# Side-chain swaps in a minibinder against 6-carboxy-5,6,7,8-tetrahydropterin synthase

The target was 6-carboxy-5,6,7,8-tetrahydropterin synthase from Actinomycetes.

Target sequence: MNQVTVRHNFETAHRLPHLGGKCQNLHGHSWWAEVTVAGDLNDQGIVVDFGTLKRHLREWIDTHLDHGAMLGDLDPLVPALEEDGGKLFRFGVAEPSKGLDWPTVENVAELLARVTDDCIDAAGWRGVAVTRVRVTETHVNAAEVVR

Starting binder sequence: GDDDDAAMISFLARMILRLLARGKPEYALVVFEVQFGRYLDDDDDDDDDDDDDDEYLYDVAKALRAEVRRALAQ

In silico complex, binder last:
Amino acid sequence: MNQVTVRHNFETAHRLPHLGGKCQNLHGHSWWAEVTVAGDLNDQGIVVDFGTLKRHLREWIDTHLDHGAMLGDLDPLVPALEEDGGKLFRFGVAEPSKGLDWPTVENVAELLARVTDDCIDAAGWRGVAVTRVRVTETHVNAAEVVR
Amino acid sequence: GDDDDAAMISFLARMILRLLARGKPEYALVVFEVQFGRYLDDDDDDDDDDDDDDEYLYDVAKALRAEVRRALAQ
């Protein structure tokens, strides 16, 4: 089995009011996402086209997350940010975040795994699957989805 | 770092003022409580009272509270 990994960064604010304490403040991080896809080599000797995979991930992140905020849909700050008009990703309601209620590092990793699932489906890539997504919010804090 | 914190504080203070200018004092109140309310908390410990930054943020939070309260009393 062969694997390929792409990386992309984004600058996004979040808060986790359900956890209390300092997590209640809106604050930003420099995030990194590393996405690993696995499958057999095709007749051209590759798992997937890196350029297409990385471009899709980058475009999705740049559109929905970068230079914006991630909030749970039940966060009382949601109506205020929407009224002000900034970029906002609403965990739990925005696709593909159903069931991911808060922008924890763990839920961001699952979100990007689902985004990559959608990319694989849209590209028609068969026999290829996401095996790992690692998200880093600081140089010491990370979460990982392993499938 | 410190520049990122100052930038977020400035951004959210301006958001409060924009929301007040649009006649949305209830939204401005939510932003204020989330980000600035703690600087006016009476049960602050003595140990964490940094003279430099806490005085500035206290003054900012006090001014914002006054503006939000004025708009809500309209």

All structures and outcomes described here were computed, and none was measured in the laboratory.

## Lys24→Ala + Val34→Ile

The mutant Lys24→Ala + Val34→Ile ranked far worse than the starting binder, which remained the parent sequence. Binder Lys24, in the loop between the first two helices, had rested against target Glu83, while Val34 in helix 2 met target Arg15 and Leu77. The mutant could not be placed reliably on the target. Removing a positive charge beside an acid, or crowding position 34, may have been responsible.

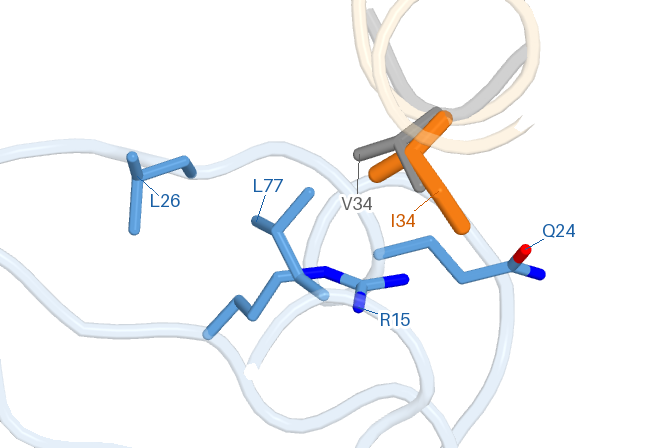
Val34→Ile overlaid on the parent pose near target Arg15, Leu26 and Leu77, with the old side chain gray, the new one orange and target residues blue. In every panel, a dashed line is a polar contact in that particular model; the text goes by what most predictions agree on, which may be fewer bonds.

## Leu12→Met + Leu19→Ala + Val30→Tyr + Val34→Gln

Leu12→Met + Leu19→Ala + Val30→Tyr + Val34→Gln was predicted to weaken binding greatly and was dropped. In helix 1, Leu12 had touched target Leu26 and Leu19 target Glu83; in helix 2, Val30 and Val34 shared target Leu77. No dependable complex emerged. Replacing those compact valines with a bulky ring and a polar amide plausibly spoiled the nonpolar fit, although no swap was isolated.

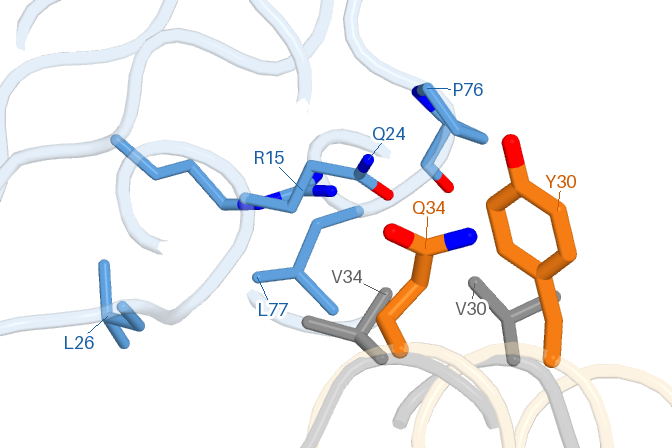
Val34→Gln and Val30→Tyr overlaid on the parent pose near target Arg15, Pro76 and Leu77.

## Met15→Tyr + Arg22→Leu + Lys24→His + Val31→Arg

With Met15→Tyr + Arg22→Leu + Lys24→His + Val31→Arg, the binder underperformed severely in silico and was discarded. Its placement became uncertain. In helix 1, Met15 had lain against target Leu81 and Asp84, and Arg22 had hydrogen-bonded to the backbone of target Glu83, which a leucine side chain cannot do. The mutant also put a charge where Val31 had covered target Leu77, another possible cost.

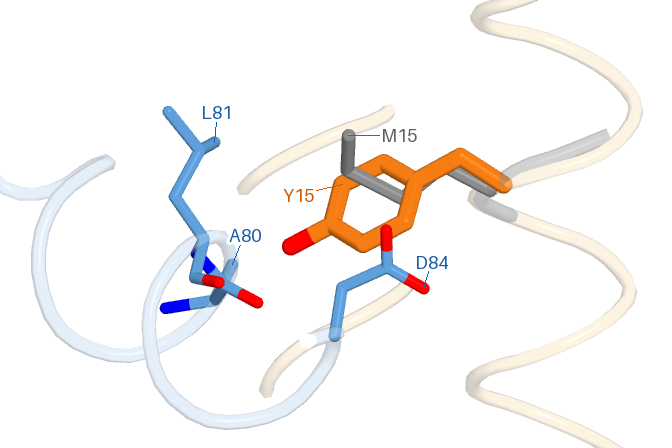
Met15→Tyr overlaid on the parent pose near target Ala80, Leu81 and Asp84.

## Arg18→Lys + Leu19→Asn

Arg18→Lys + Leu19→Asn was computed to be highly unfavorable, so the parent sequence stood. Arg18 in helix 1 had formed a salt bridge with target Asp84, and its neighbor Leu19 had leaned on target Glu83. Lysine keeps the charge but has less reach, while asparagine gives up nonpolar surface. Either might explain why no convincing binding mode was found.

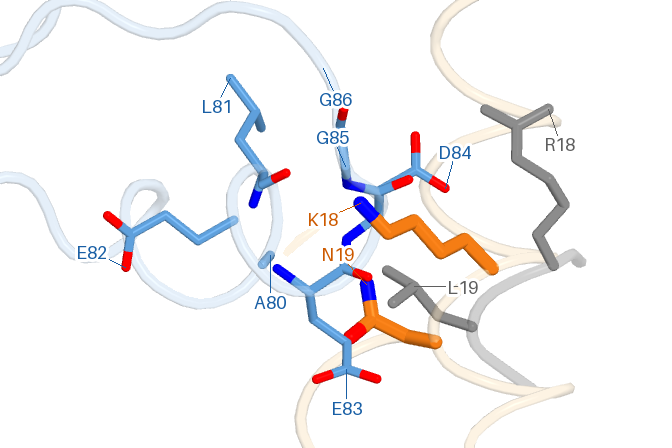
Leu19→Asn and Arg18→Lys overlaid on the parent pose near target Ala80, Glu83 and Asp84.

## Leu12→Val + Leu19→Phe + Val30→Leu + Gln35→Glu

The mutant Leu12→Val + Leu19→Phe + Val30→Leu + Gln35→Glu ranked worse and was not kept. Glu35 in helix 2 preserved the glutamine's hydrogen bond to the target Leu26 backbone, adding a salt bridge to target Arg15 and hydrogen bonds to target Asn25. Phe19 spread across target Ala80, Glu83 and Asp84.

However, the binder shifted. The shorter Val12 only grazed target Leu26, binder Met8 lost that residue, and Leu30 left target Pro76 and Leu77 for Ala80. The new polar contacts apparently did not compensate for the disturbed packing.

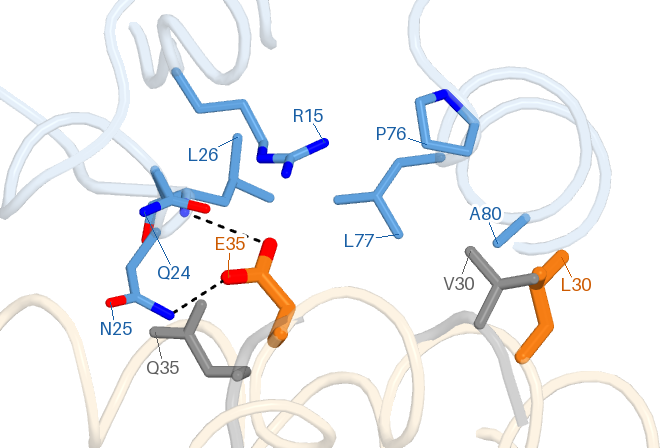
Gln35→Glu and Val30→Leu with target Arg15, Asn25, Leu26, Pro76, Leu77 and Ala80.

## Met15→Phe + Arg22→Tyr

Met15→Phe + Arg22→Tyr was expected to reduce affinity sharply and was rejected. The prediction settled on no trustworthy arrangement. A rigid ring may fit poorly where flexible Met15 lay along target Leu81 and Asp84, and Tyr22 removed a positive charge from the acidic end of that target helix.

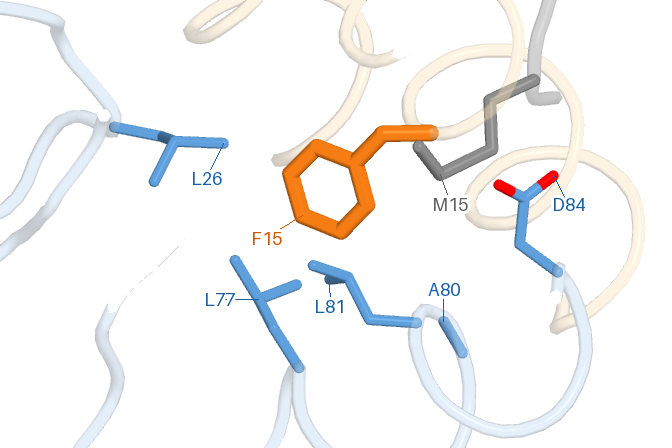
Met15→Phe with target Leu77, Ala80, Leu81 and Asp84.

## Asp2→Met + Leu12→Met

Asp2→Met + Leu12→Met outperformed the parent sequence in silico and replaced it. Met12 touched target Leu26 as leucine had, and position 2, in the N-terminal loop, made no lasting target contact before or after. The contacts therefore did not explain the gain. The result did suggest that Leu12→Met had not by itself sunk the earlier mutant containing it.

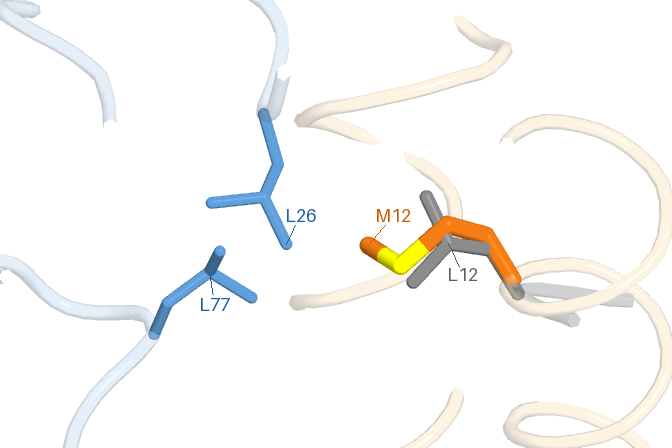
Leu12→Met with target Leu26 and Leu77.

## Lys24→Tyr + Tyr27→Phe

Lys24→Tyr + Tyr27→Phe ranked far below the new parent sequence and was abandoned. Tyr27 in helix 2 had covered target Pro79, Ala80 and Glu83, yet this mutant had no well-defined position on the target. Phenylalanine removes only a hydroxyl, so losing the lysine beside target Glu83 seemed the likelier cause, though the swaps were not separated.

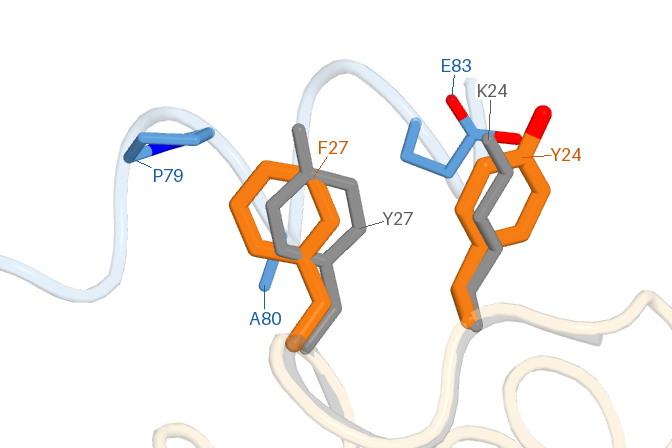
Tyr27→Phe and Lys24→Tyr overlaid on the parent pose near target Pro79, Ala80 and Glu83.

## Met15→Tyr + Val30→Ile + Val34→Leu + Gln35→Tyr

For Met15→Tyr + Val30→Ile + Val34→Leu + Gln35→Tyr, the computed effect was strongly unfavorable, and the parent sequence was retained. Every swap added bulk at a contact, including both valines on target Leu77 and the glutamine that hydrogen-bonded to target Leu26. Crowding could account for the absence of a credible complex.

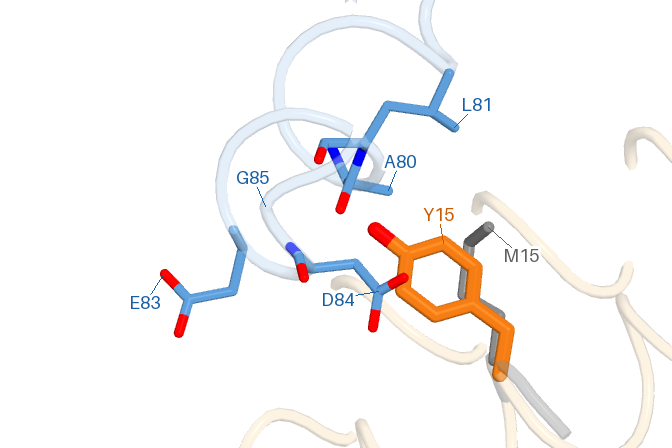
Met15→Tyr overlaid on the parent pose near target Ala80, Leu81 and Asp84.

## Asp3→Ala + Asp5→Pro

Asp3→Ala + Asp5→Pro was predicted to strengthen binding and became the parent sequence. Neither aspartate had engaged the target consistently. Ala3 now touched target His29, and binder Met2 settled against target Glu11 and Thr12, with a backbone-mediated hydrogen bond to Glu11. Pro5, at the start of helix 1, stayed clear of the target. Shedding negative charge near target Glu11 and stiffening the helix start may both have helped the tail lie against the target's strands.

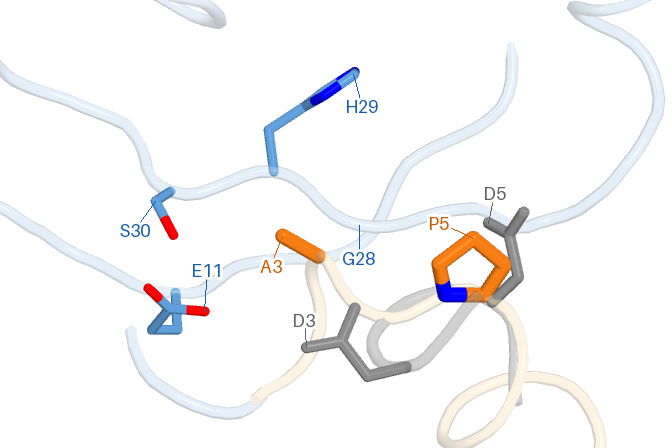
Asp3→Ala and Asp5→Pro near target Glu11, Gly28 and His29, with the old binder overlaid on the new pose.

## Met2→Leu + Met15→Arg

Met2→Leu + Met15→Arg underperformed badly in silico and went no further. Met2 had reached target Glu11, Thr12, Ala13 and His67 and shared a backbone hydrogen bond with target Gly28. The mutant yielded no reliable complex. Branched leucine may have suited that site less well, and Arg15 on the binder, though potentially attracted to target Asp84, would have put charge against target Leu81.

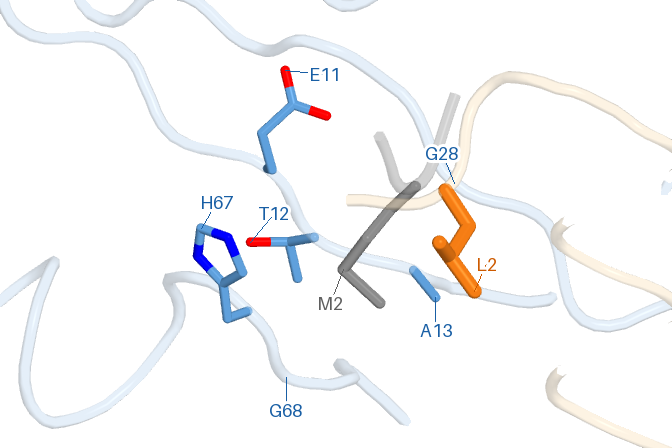
Met2→Leu overlaid on the parent pose near target Glu11, Thr12, Ala13, Gly28 and His67.

## Leu19→Asp + Arg22→Gln

A large drop in affinity was expected for Leu19→Asp + Arg22→Gln, which was not adopted. Both original residues had contacted target Glu83 and Asp84, with Arg22 hydrogen-bonding to their backbone. Adding an acid and removing a base probably created repulsion there, consistent with the mutant's unresolved placement.

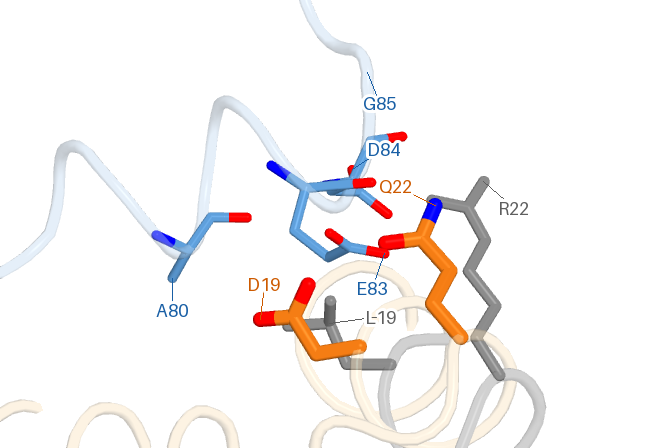
Arg22→Gln and Leu19→Asp overlaid on the parent pose near target Glu83 and Asp84.

## Arg22→His + Val30→Asp

Arg22→His + Val30→Asp ranked much worse, leaving the parent sequence unchanged. No binding geometry could be assigned with confidence. Histidine, shorter and mostly neutral, was probably a poor substitute for arginine at the target Glu83 and Asp84 backbone. Asp30 also introduced charge where valine had met the nonpolar target Pro76 and Leu77.

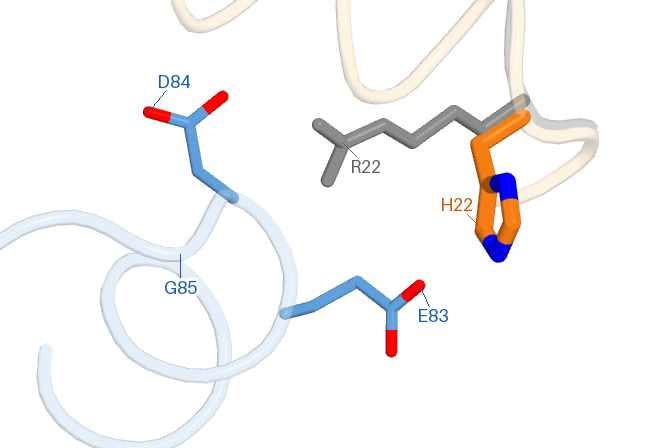
Arg22→His overlaid on the parent pose near target Glu83, Asp84 and Gly85.

## Ala3→Gly + Arg18→Glu + Arg22→Gly + Gln35→Tyr

Ala3→Gly + Arg18→Glu + Arg22→Gly + Gln35→Tyr was predicted to weaken binding substantially and was set aside. The complex was too uncertain to interpret. Glu18 reversed the charge facing target Asp84, the glycines removed side chains that had met target His29 and Glu83, and Tyr35 replaced the amide bonded to target Leu26. Any of these could have contributed.

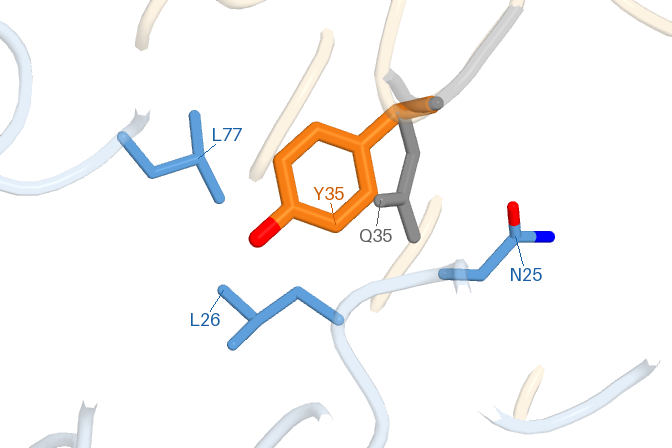
Gln35→Tyr overlaid on the parent pose near target Asn25, Leu26 and Leu77.

## Ala3→Ile + Leu19→Ile

The mutant Ala3→Ile + Leu19→Ile was computed to be very unfavorable and was not carried forward. Ile3 extended the alanine's contact with target His29 to Glu11 and Gly28, gaining a backbone hydrogen bond to Gly28, but binder Met2 lost target Glu11 and Thr12. Ile19 touched target Ala80 instead of Glu83 and Asp84. The β-branched side chains seemed to rearrange useful contacts, with the larger Ile3 perhaps displacing its neighbor.

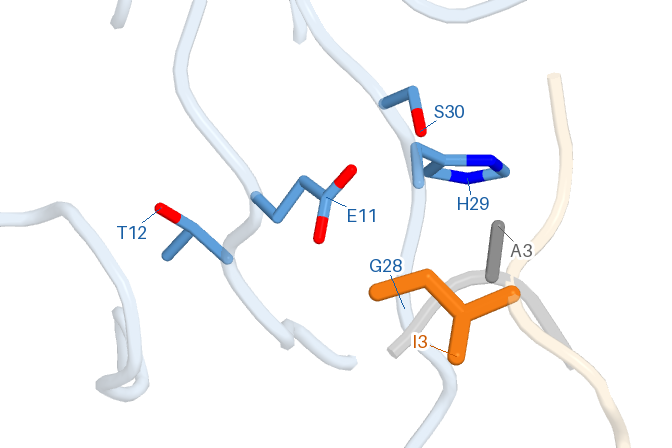
Ala3→Ile with target Glu11, Thr12, Gly28 and His29.

## Phe11→Tyr + Arg22→Lys + Tyr27→Leu + Phe32→Leu

Phe11→Tyr + Arg22→Lys + Tyr27→Leu + Phe32→Leu ranked better and was adopted as the parent sequence. Lys22 kept the hydrogen bond to the target Glu83 backbone and added a salt bridge with that residue, while giving up target Asp84. Leu27 covered target Pro79, Ala80 and Glu83 as tyrosine had, so a ring appeared unnecessary there.

Tyr11 in helix 1 newly brushed target Asp84, and position 32 in helix 2 remained without a steady target contact. Binder Met2 lost target Thr12, and Leu19 lost target Asp84. The salt bridge was a plausible contributor, but no single swap could be credited.

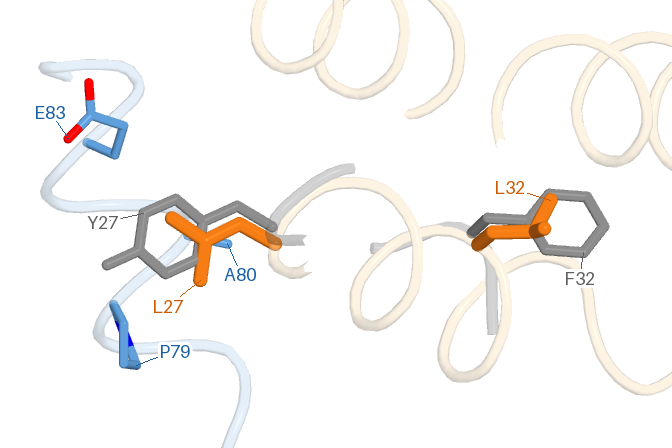
Tyr27→Leu and Phe32→Leu with target Pro79, Ala80 and Glu83.

## Met2→Asp + Met15→Ser + Val30→Ile + Arg38→Met

Met2→Asp + Met15→Ser + Val30→Ile + Arg38→Met was expected to reduce affinity markedly and was discarded. Asp2 hydrogen-bonded to target His29, while binder Ala3 left that residue and took over the backbone bond to target Gly28. Ser15 hydrogen-bonded to target Asp84 but no longer covered Leu81. Ile30 added target Leu77 to its Pro76 contact, and Met38 in helix 2, like the arginine, only skimmed target Asn25. Lost methionine packing and a displaced tail may have outweighed the new bonds.

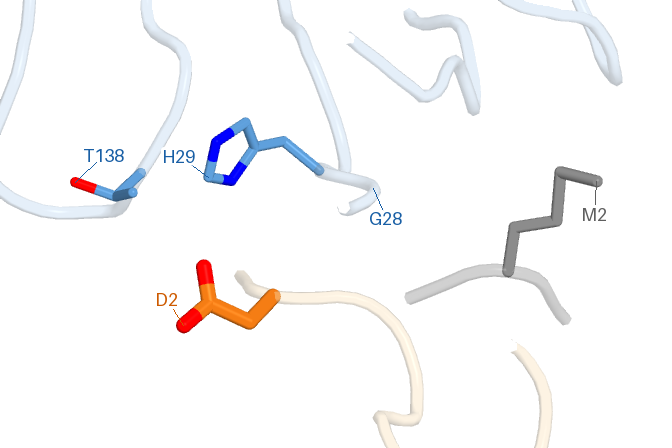
Met2→Asp near target Gly28, His29 and Thr138, with the old binder overlaid on the new pose.

## Ala3→Leu + Tyr11→Phe + Met15→His + Leu19→Thr

Ala3→Leu + Tyr11→Phe + Met15→His + Leu19→Thr greatly underperformed the parent sequence in silico and was rejected. Its position on the target was indeterminate. Leu3 added bulk beside target His29, and His15 and Thr19 put polar groups where nonpolar side chains had met target Leu81 and Glu83. These seemed likelier causes than restoring Phe11, which earlier parent sequences had carried.

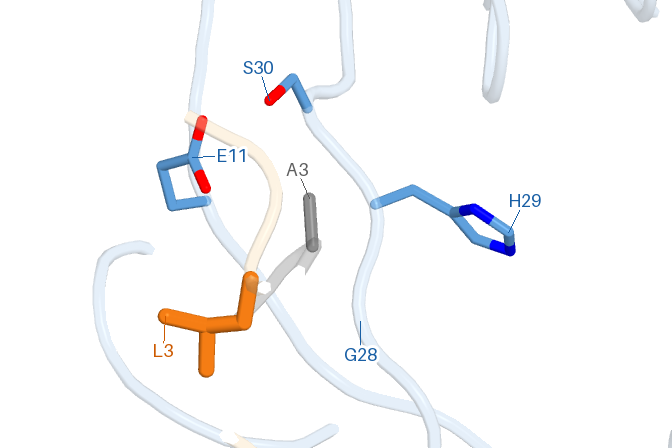
Ala3→Leu overlaid on the parent pose near target Glu11, Gly28 and His29.

## The final design

The best design carried Asp2→Met + Asp3→Ala + Asp5→Pro + Phe11→Tyr + Leu12→Met + Arg22→Lys + Tyr27→Leu + Phe32→Leu. It ranked far better than the starting binder, and its interface was predicted with confidence.

Final binder sequence: GMADPAAMISYMARMILRLLAKGKPELALVVLEVQFGRYLDDDDDDDDDDDDDDEYLYDVAKALRAEVRRALAQ

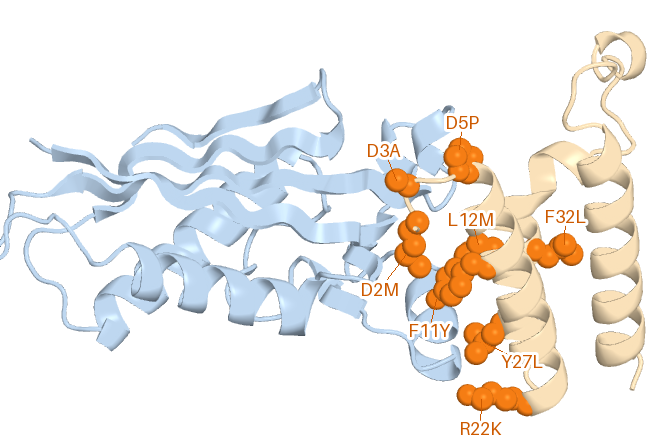
The whole final complex, with the target pale blue, the binder pale orange and side chains that differ from the start as orange spheres.

## What the predictions favored on this target

Because every mutant combined swaps, these positional preferences were inferences. The predictions favored flexible nonpolar side chains, Met8 and Met12, against target Leu26, and Met15 against target Leu81. Compact valines at binder positions 30, 31 and 34 suited the patch around target Pro76 and Leu77, with Leu27 over target Pro79 and Ala80 and Gln35 hydrogen-bonding to the target Leu26 backbone.

Target Glu83 and Asp84 were best matched by positive charge from binder Arg18, Lys22 and Lys24, surrounding a nonpolar Leu19. At the N terminus, the favored Met2, Ala3 and Pro5 replaced aspartates and accompanied a tail lying along target Gly28 and His29.

The predictions argued against acids facing target Glu83 and Asp84, neutral residues at binder positions 22 and 24, aromatic or polar replacements for Met15, and extra bulk or charge at Ala3 and the three valines. New hydrogen bonds did not rescue mutants that had given up nonpolar packing.